Interviewer: The target is a bacterial HD phosphohydrolase family protein: MIPSFDDLWALLGARGHERYTGESVTHLEHALQTADLARRGGAGDALVIAALLHDVGHLIHGMAGTLSAEGIDDRHEAIAAGALERLFGAAVSGPVGLHVMAKRRLCADPRYLRALSDDSRRSLVLQGGPLDAAGCEAYDALAHAQDALRLRRWDDAAKRPAREVPPLQSYRAMAEALLR

The starting nanobody binder is: EVQLVESGGGLVQPGGSLRLSCAASGFTFSKYYMSWVRQAPGKGLEWVATITSKSRYIYYVDSVKGRFTISRDNAKKSLYLQMNSLRAEDTAVYYCARDRRGGGLTPDFLKAVHRGQGTLVTVSS

Designer: Every structure and outcome here is a model's prediction rather than a measurement.

Interviewer: Numbering sequentially, the binder's CDR3 residues R100 and T106 touch target H17 and A10. What would you expect from R to K at position 100 with T to S at 106?

Designer: Probably weaker binding. K100 only grazes target E29, and S106 target A10, so the smaller side chains may give up useful packing.

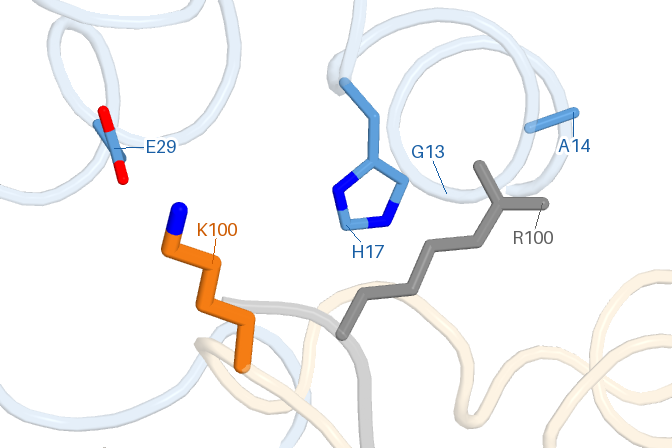
R to K at 100 near target H17 and E29, with the old side chain gray, the new orange and target residues blue. Throughout, dashed lines are the polar contacts of just the one model drawn; the text goes by what most predictions agree on, which may be fewer bonds.

Interviewer: In CDR2, S53 hydrogen-bonds to target E164, while CDR3's R101 forms a salt bridge with target E29. Does S to R at 53 with R to W at 101 hurt or help?

Designer: It hurts predicted binding. R53 bonds to target A162 and E164, and W101 lies against target H17, T26, L28 and E29. Losing the salt bridge and binder R100's packing may outweigh that.

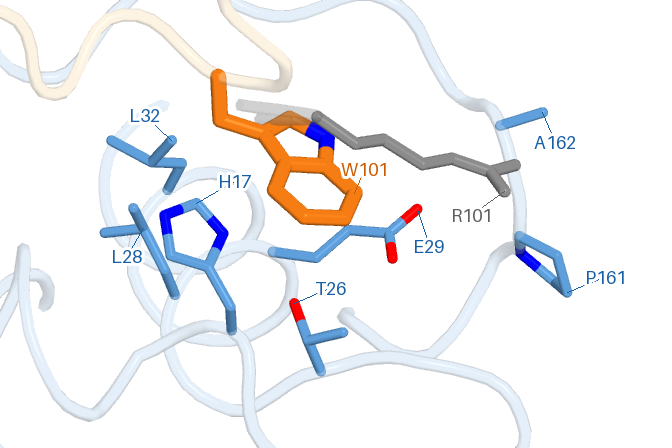
R to W at 101 near target H17, L28 and E29.

Interviewer: Binder T52 hydrogen-bonds to target E164, and T106 touches target A10. Should I prioritize T to W at 52 with T to I at 106?

Designer: No, predicted binding falls sharply, with no reliable placement. Tryptophan may be too bulky here, though either mutation could be responsible.

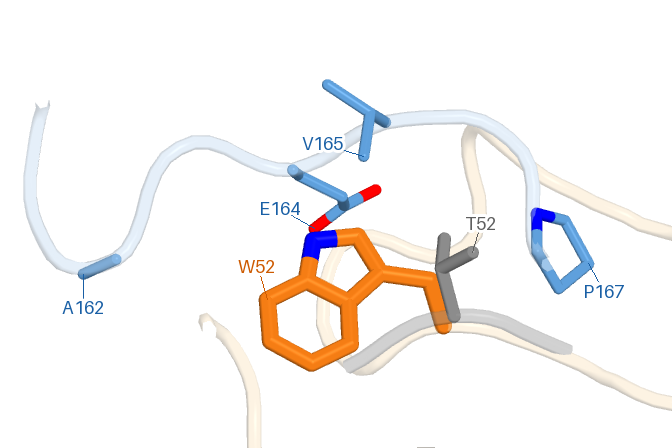
T to W at 52, overlaid on the earlier pose near target E164.

Interviewer: CDR1's Y33 bonds to target V165's backbone and rests on P167; CDR3's G104 grazes target Q169. Would Y to R at 33 with G to P at 104 outcompete the reference, our best design so far?

Designer: It would plausibly lose badly, as no convincing complex emerges. Removing the ring or stiffening the loop could explain it.

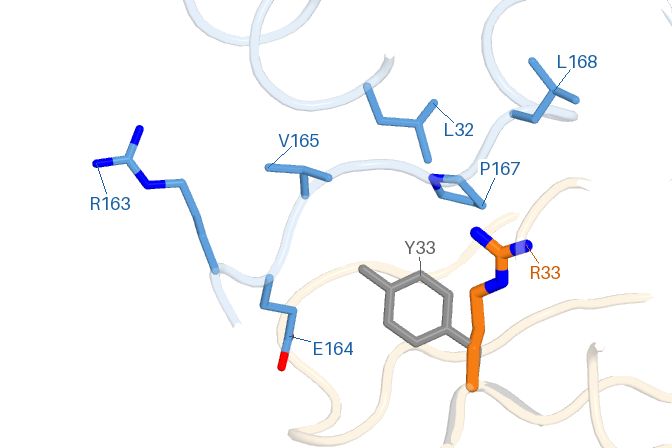
Y to R at 33, overlaid on the earlier pose near target V165 and P167.

Interviewer: CDR2's R56 sits near target R40 and bonds through its backbone to E164. CDR3's G102 skims target L28, L32, P167 and L168. Does R to T at 56 with G to P at 102 weaken or strengthen binding?

Designer: It greatly weakens modelled binding and leaves the placement uncertain. Proline may distort the loop, outweighing any relief of charge repulsion.

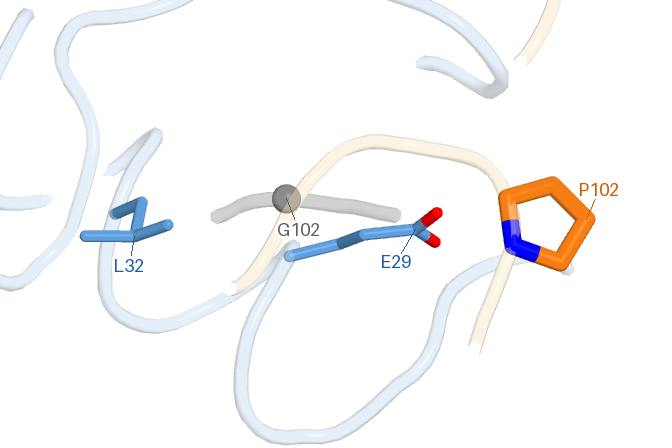
G to P at 102, overlaid on the earlier pose near target E29 and L32.

Interviewer: Suppose we swap G to S at 104, which brushes target Q169. Is that an upgrade?

Designer: More of a wash, by prediction. Serine brushes the same residue, and binder Y33 adds packing against target E164 without evident benefit.

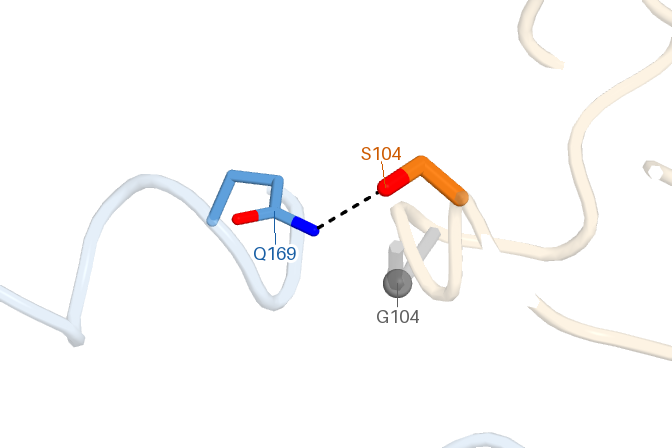
G to S at 104 near target Q169, with the old binder overlaid on the new pose.

Interviewer: Binder L105 also grazes target Q169. What would you expect from L to I at 105?

Designer: Expect roughly unchanged binding. Isoleucine makes no lasting contact, suggesting that touch contributes little.

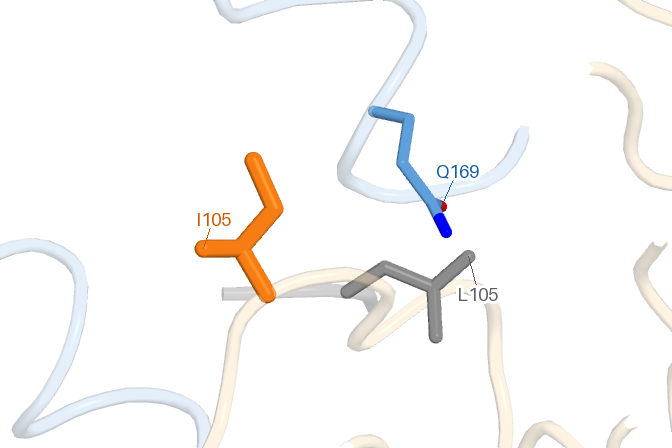
L to I at 105 near target Q169.

Interviewer: Binder R100 rests against target H17. Does R to L at 100 hurt or help?

Designer: Neither, the model suggests. Leucine touches target H17 and L28, so packing may matter more here than charge.

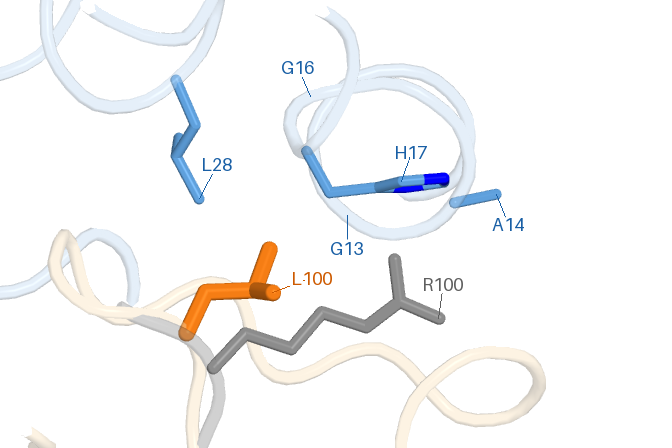
R to L at 100 near target H17 and L28.

Interviewer: CDR2's T50 touches target P167, and binder T106 meets target A10. Should I prioritize T to E at 50 with T to Y at 106?

Designer: No, computed binding drops steeply, without a trustworthy arrangement. A buried charge or an oversized ring might be responsible.

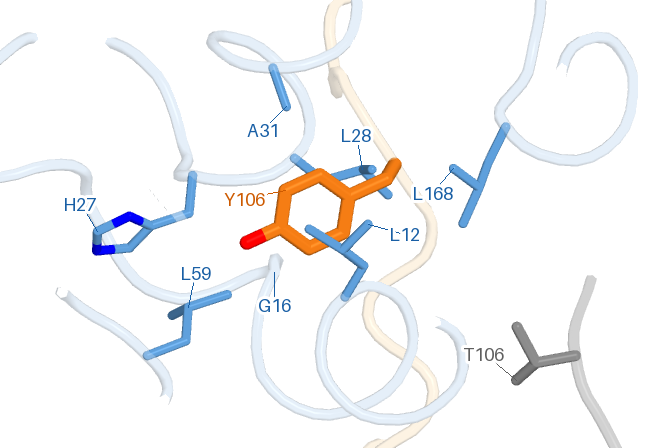
T to Y at 106, overlaid on the earlier pose near target L12 and L28.

Interviewer: CDR2's Y57 hydrogen-bonds to target R40 and covers E164 through P166; binder G104 skims target Q169. Would Y to R at 57 with G to A at 104 outcompete the reference?

Designer: It is predicted to lose heavily, with no settled pose. Since position 104 tolerates serine, I suspect replacing the ring with a positive charge beside target R40.

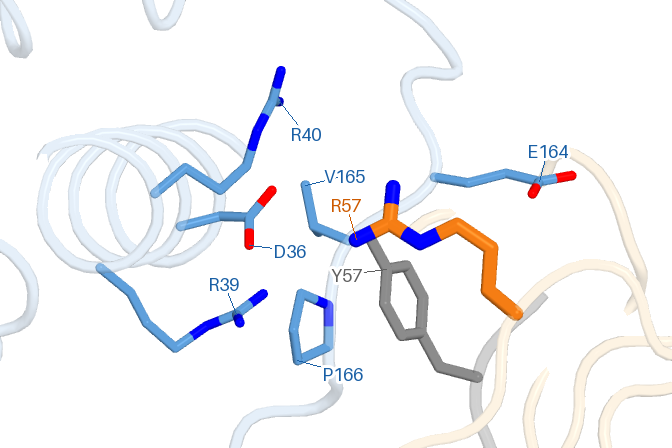
Y to R at 57 near target R40, E164 and P166.

Interviewer: Binder Y33 bonds to target V165, and G103 in CDR3 grazes target L28, P167 and L168. Does Y to I at 33 with G to M at 103 weaken or strengthen binding?

Designer: It weakens predicted binding severely, and the contacts become unreliable. A lost hydrogen bond and loop crowding are both plausible.

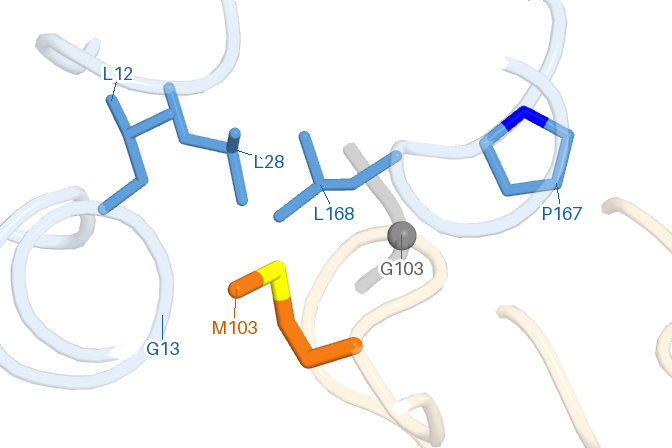
G to M at 103, overlaid on the earlier pose near target L28 and L168.

Interviewer: Binder T52 bonds to and presses against target E164. Would T to N at 52 alone be an upgrade?

Designer: No, a large predicted downgrade, with no dependable placement. Asparagine can hydrogen-bond too, so size or shape probably matters.

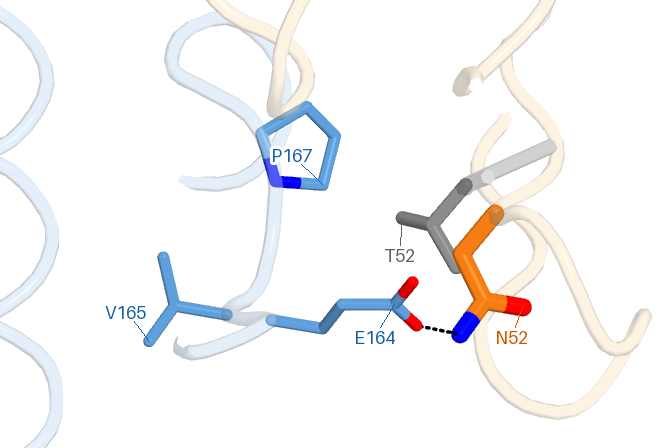
T to N at 52 near target E164, V165 and P167.

Interviewer: CDR3's D108 and F109 make no consistent target contact. What would you expect from D to E at 108 with F to T at 109?

Designer: Expect stronger binding; this variant becomes the reference. E108 reaches target A10, despite the like charge of target D6, and T109 meets target A14. Binder G103 also gains a backbone-to-backbone hydrogen bond with target L168. Together, the mutations may seat the loop better.

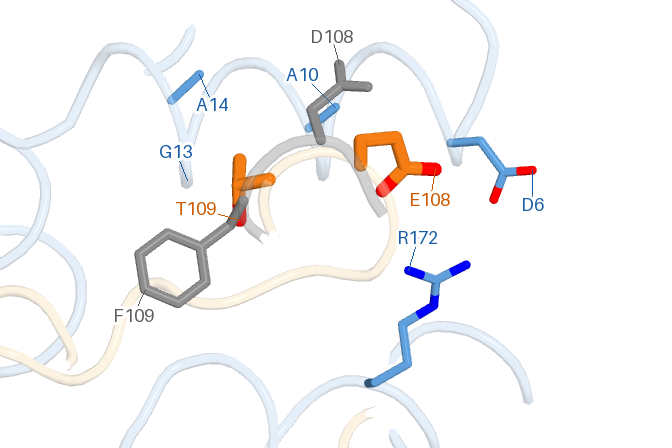
D to E at 108 and F to T at 109 near target D6, A10 and A14.

Interviewer: Binder Y33 and G103 now bond to the backbones of target V165 and L168. Does Y to F at 33 with G to L at 103 hurt or help?

Designer: It hurts predicted binding greatly, leaving no credible pose. Phenylalanine lacks tyrosine's hydroxyl and leucine adds bulk, so either bond could suffer.

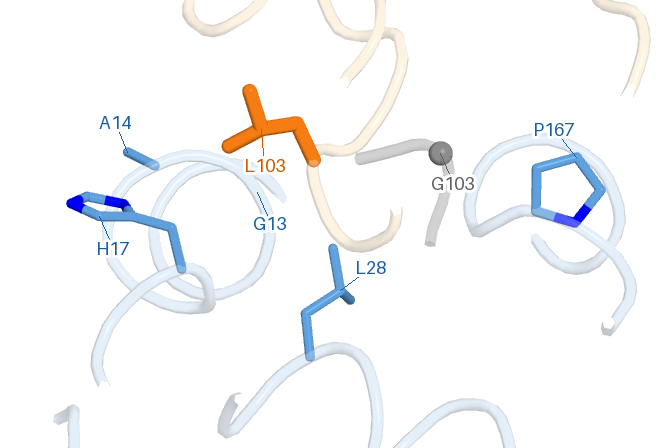
G to L at 103, overlaid on the earlier pose near target L28 and P167.

Interviewer: Binder S53 bonds to target E164, and CDR2's Y59 touches target P166, P167 and S170. Should I prioritize S to R at 53 with Y to T at 59?

Designer: Yes, predicted binding rises, and both join the reference. R53 bonds to target A162's backbone and keeps its own backbone bond to E164, while T59 retains only target S170. The new bond may help, but R53 also appears in the weaker W101 variant, so the credit stays with the pair.

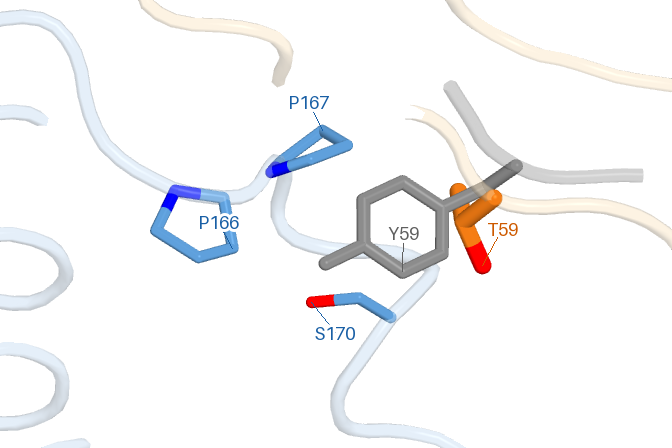
Y to T at 59 near target P166, P167 and S170.

Interviewer: CDR2's K54 bonds to target E164 through its backbone. Would K to S at 54 outcompete the reference?

Designer: Yes, it is predicted to, and it becomes the reference. Serine adds a side-chain hydrogen bond to target E164, and binder Y57 regains its bond to target R40. A short hydroxyl side chain probably meets that carboxylate more neatly than lysine.

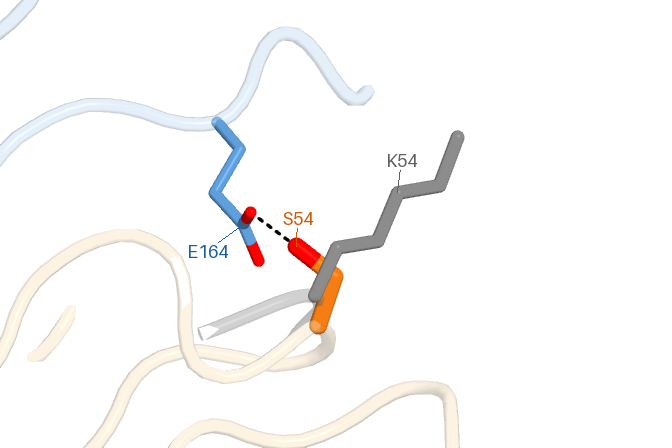
K to S at 54 beside target E164.

Interviewer: Binder R100 touches target H17, and binder G102 skims target L28, L32, P167 and L168. Does R to N at 100 with G to N at 102 weaken or strengthen binding?

Designer: Neither; modelled binding holds steady. N100 merely brushes target G13, while N102 bonds to target T26 and touches L28 and E29. Gains and losses may cancel.

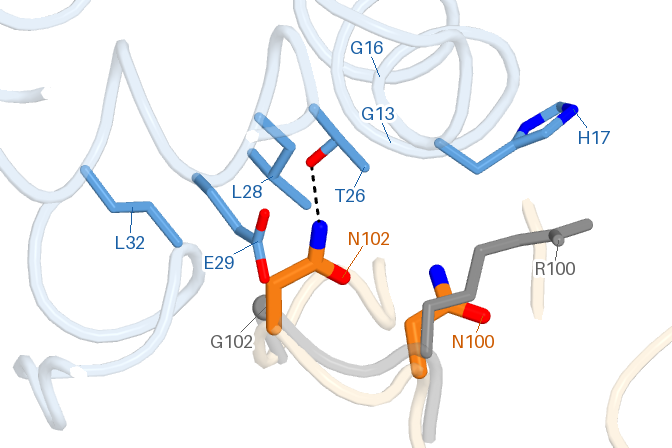
G to N at 102 and R to N at 100 near target H17, T26 and E29.

Interviewer: Binder T52 and R100 rest against target E164 and H17. Would T to S at 52 with R to Y at 100 be an upgrade?

Designer: No, a predicted wash. S52 hydrogen-bonds to target E164 and keeps the packing, while Y100 only grazes target H17. Serine seems small enough to fit.

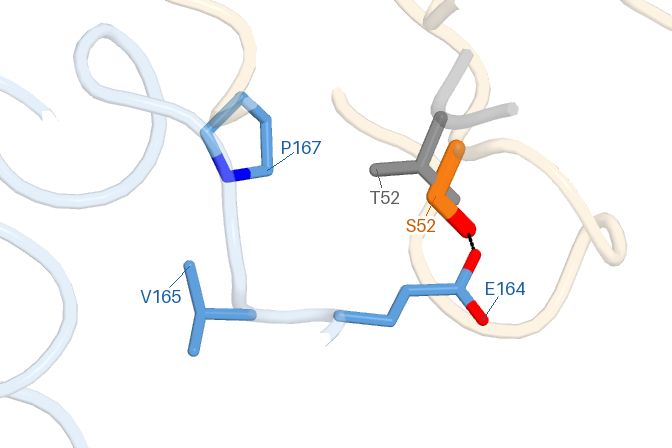
T to S at 52 near target E164, V165 and P167.

Interviewer: Which design comes out best?

Designer: The one carrying R53, S54, T59, E108 and T109, which has a confidently modelled interface and far better predicted binding than the start: EVQLVESGGGLVQPGGSLRLSCAASGFTFSKYYMSWVRQAPGKGLEWVATITRSSRYITYVDSVKGRFTISRDNAKKSLYLQMNSLRAEDTAVYYCARDRRGGGLTPETLKAVHRGQGTLVTVSS

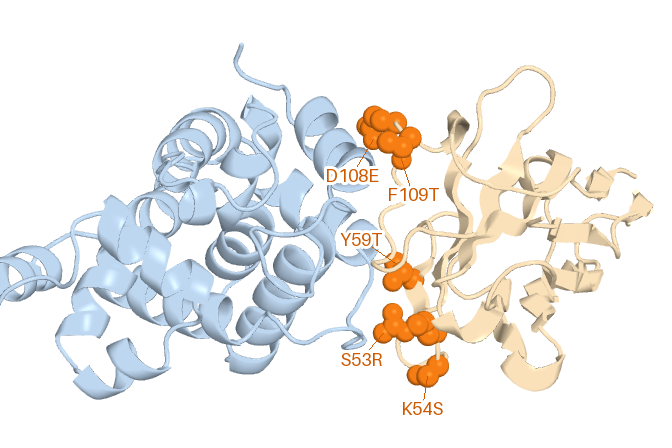
The final complex, with the target pale blue, the binder pale orange and changed side chains as orange spheres.

Interviewer: What does this target want from a binder?

Designer: The predictions favor a grip on the target's loop from A162 to P167. Target E164 suits small hydroxyl side chains at binder positions 52 and 54, with R53 reaching the neighboring backbone. Binder Y33 and Y57 supply rings and hydrogen bonds, supported by T50 and framework W47. In CDR3, the favored arrangement has G103 bonding to target L168, and T106, E108 and T109 lying along the target helix around A10 and A14. Binder position 100 is more forgiving.

The predictions argue against larger residues at binder position 52. They also disfavor replacing Y33 or Y57, charge at 50, bulk at 103 or 106, and proline at 102 or 104, though those warnings all rest on paired mutations.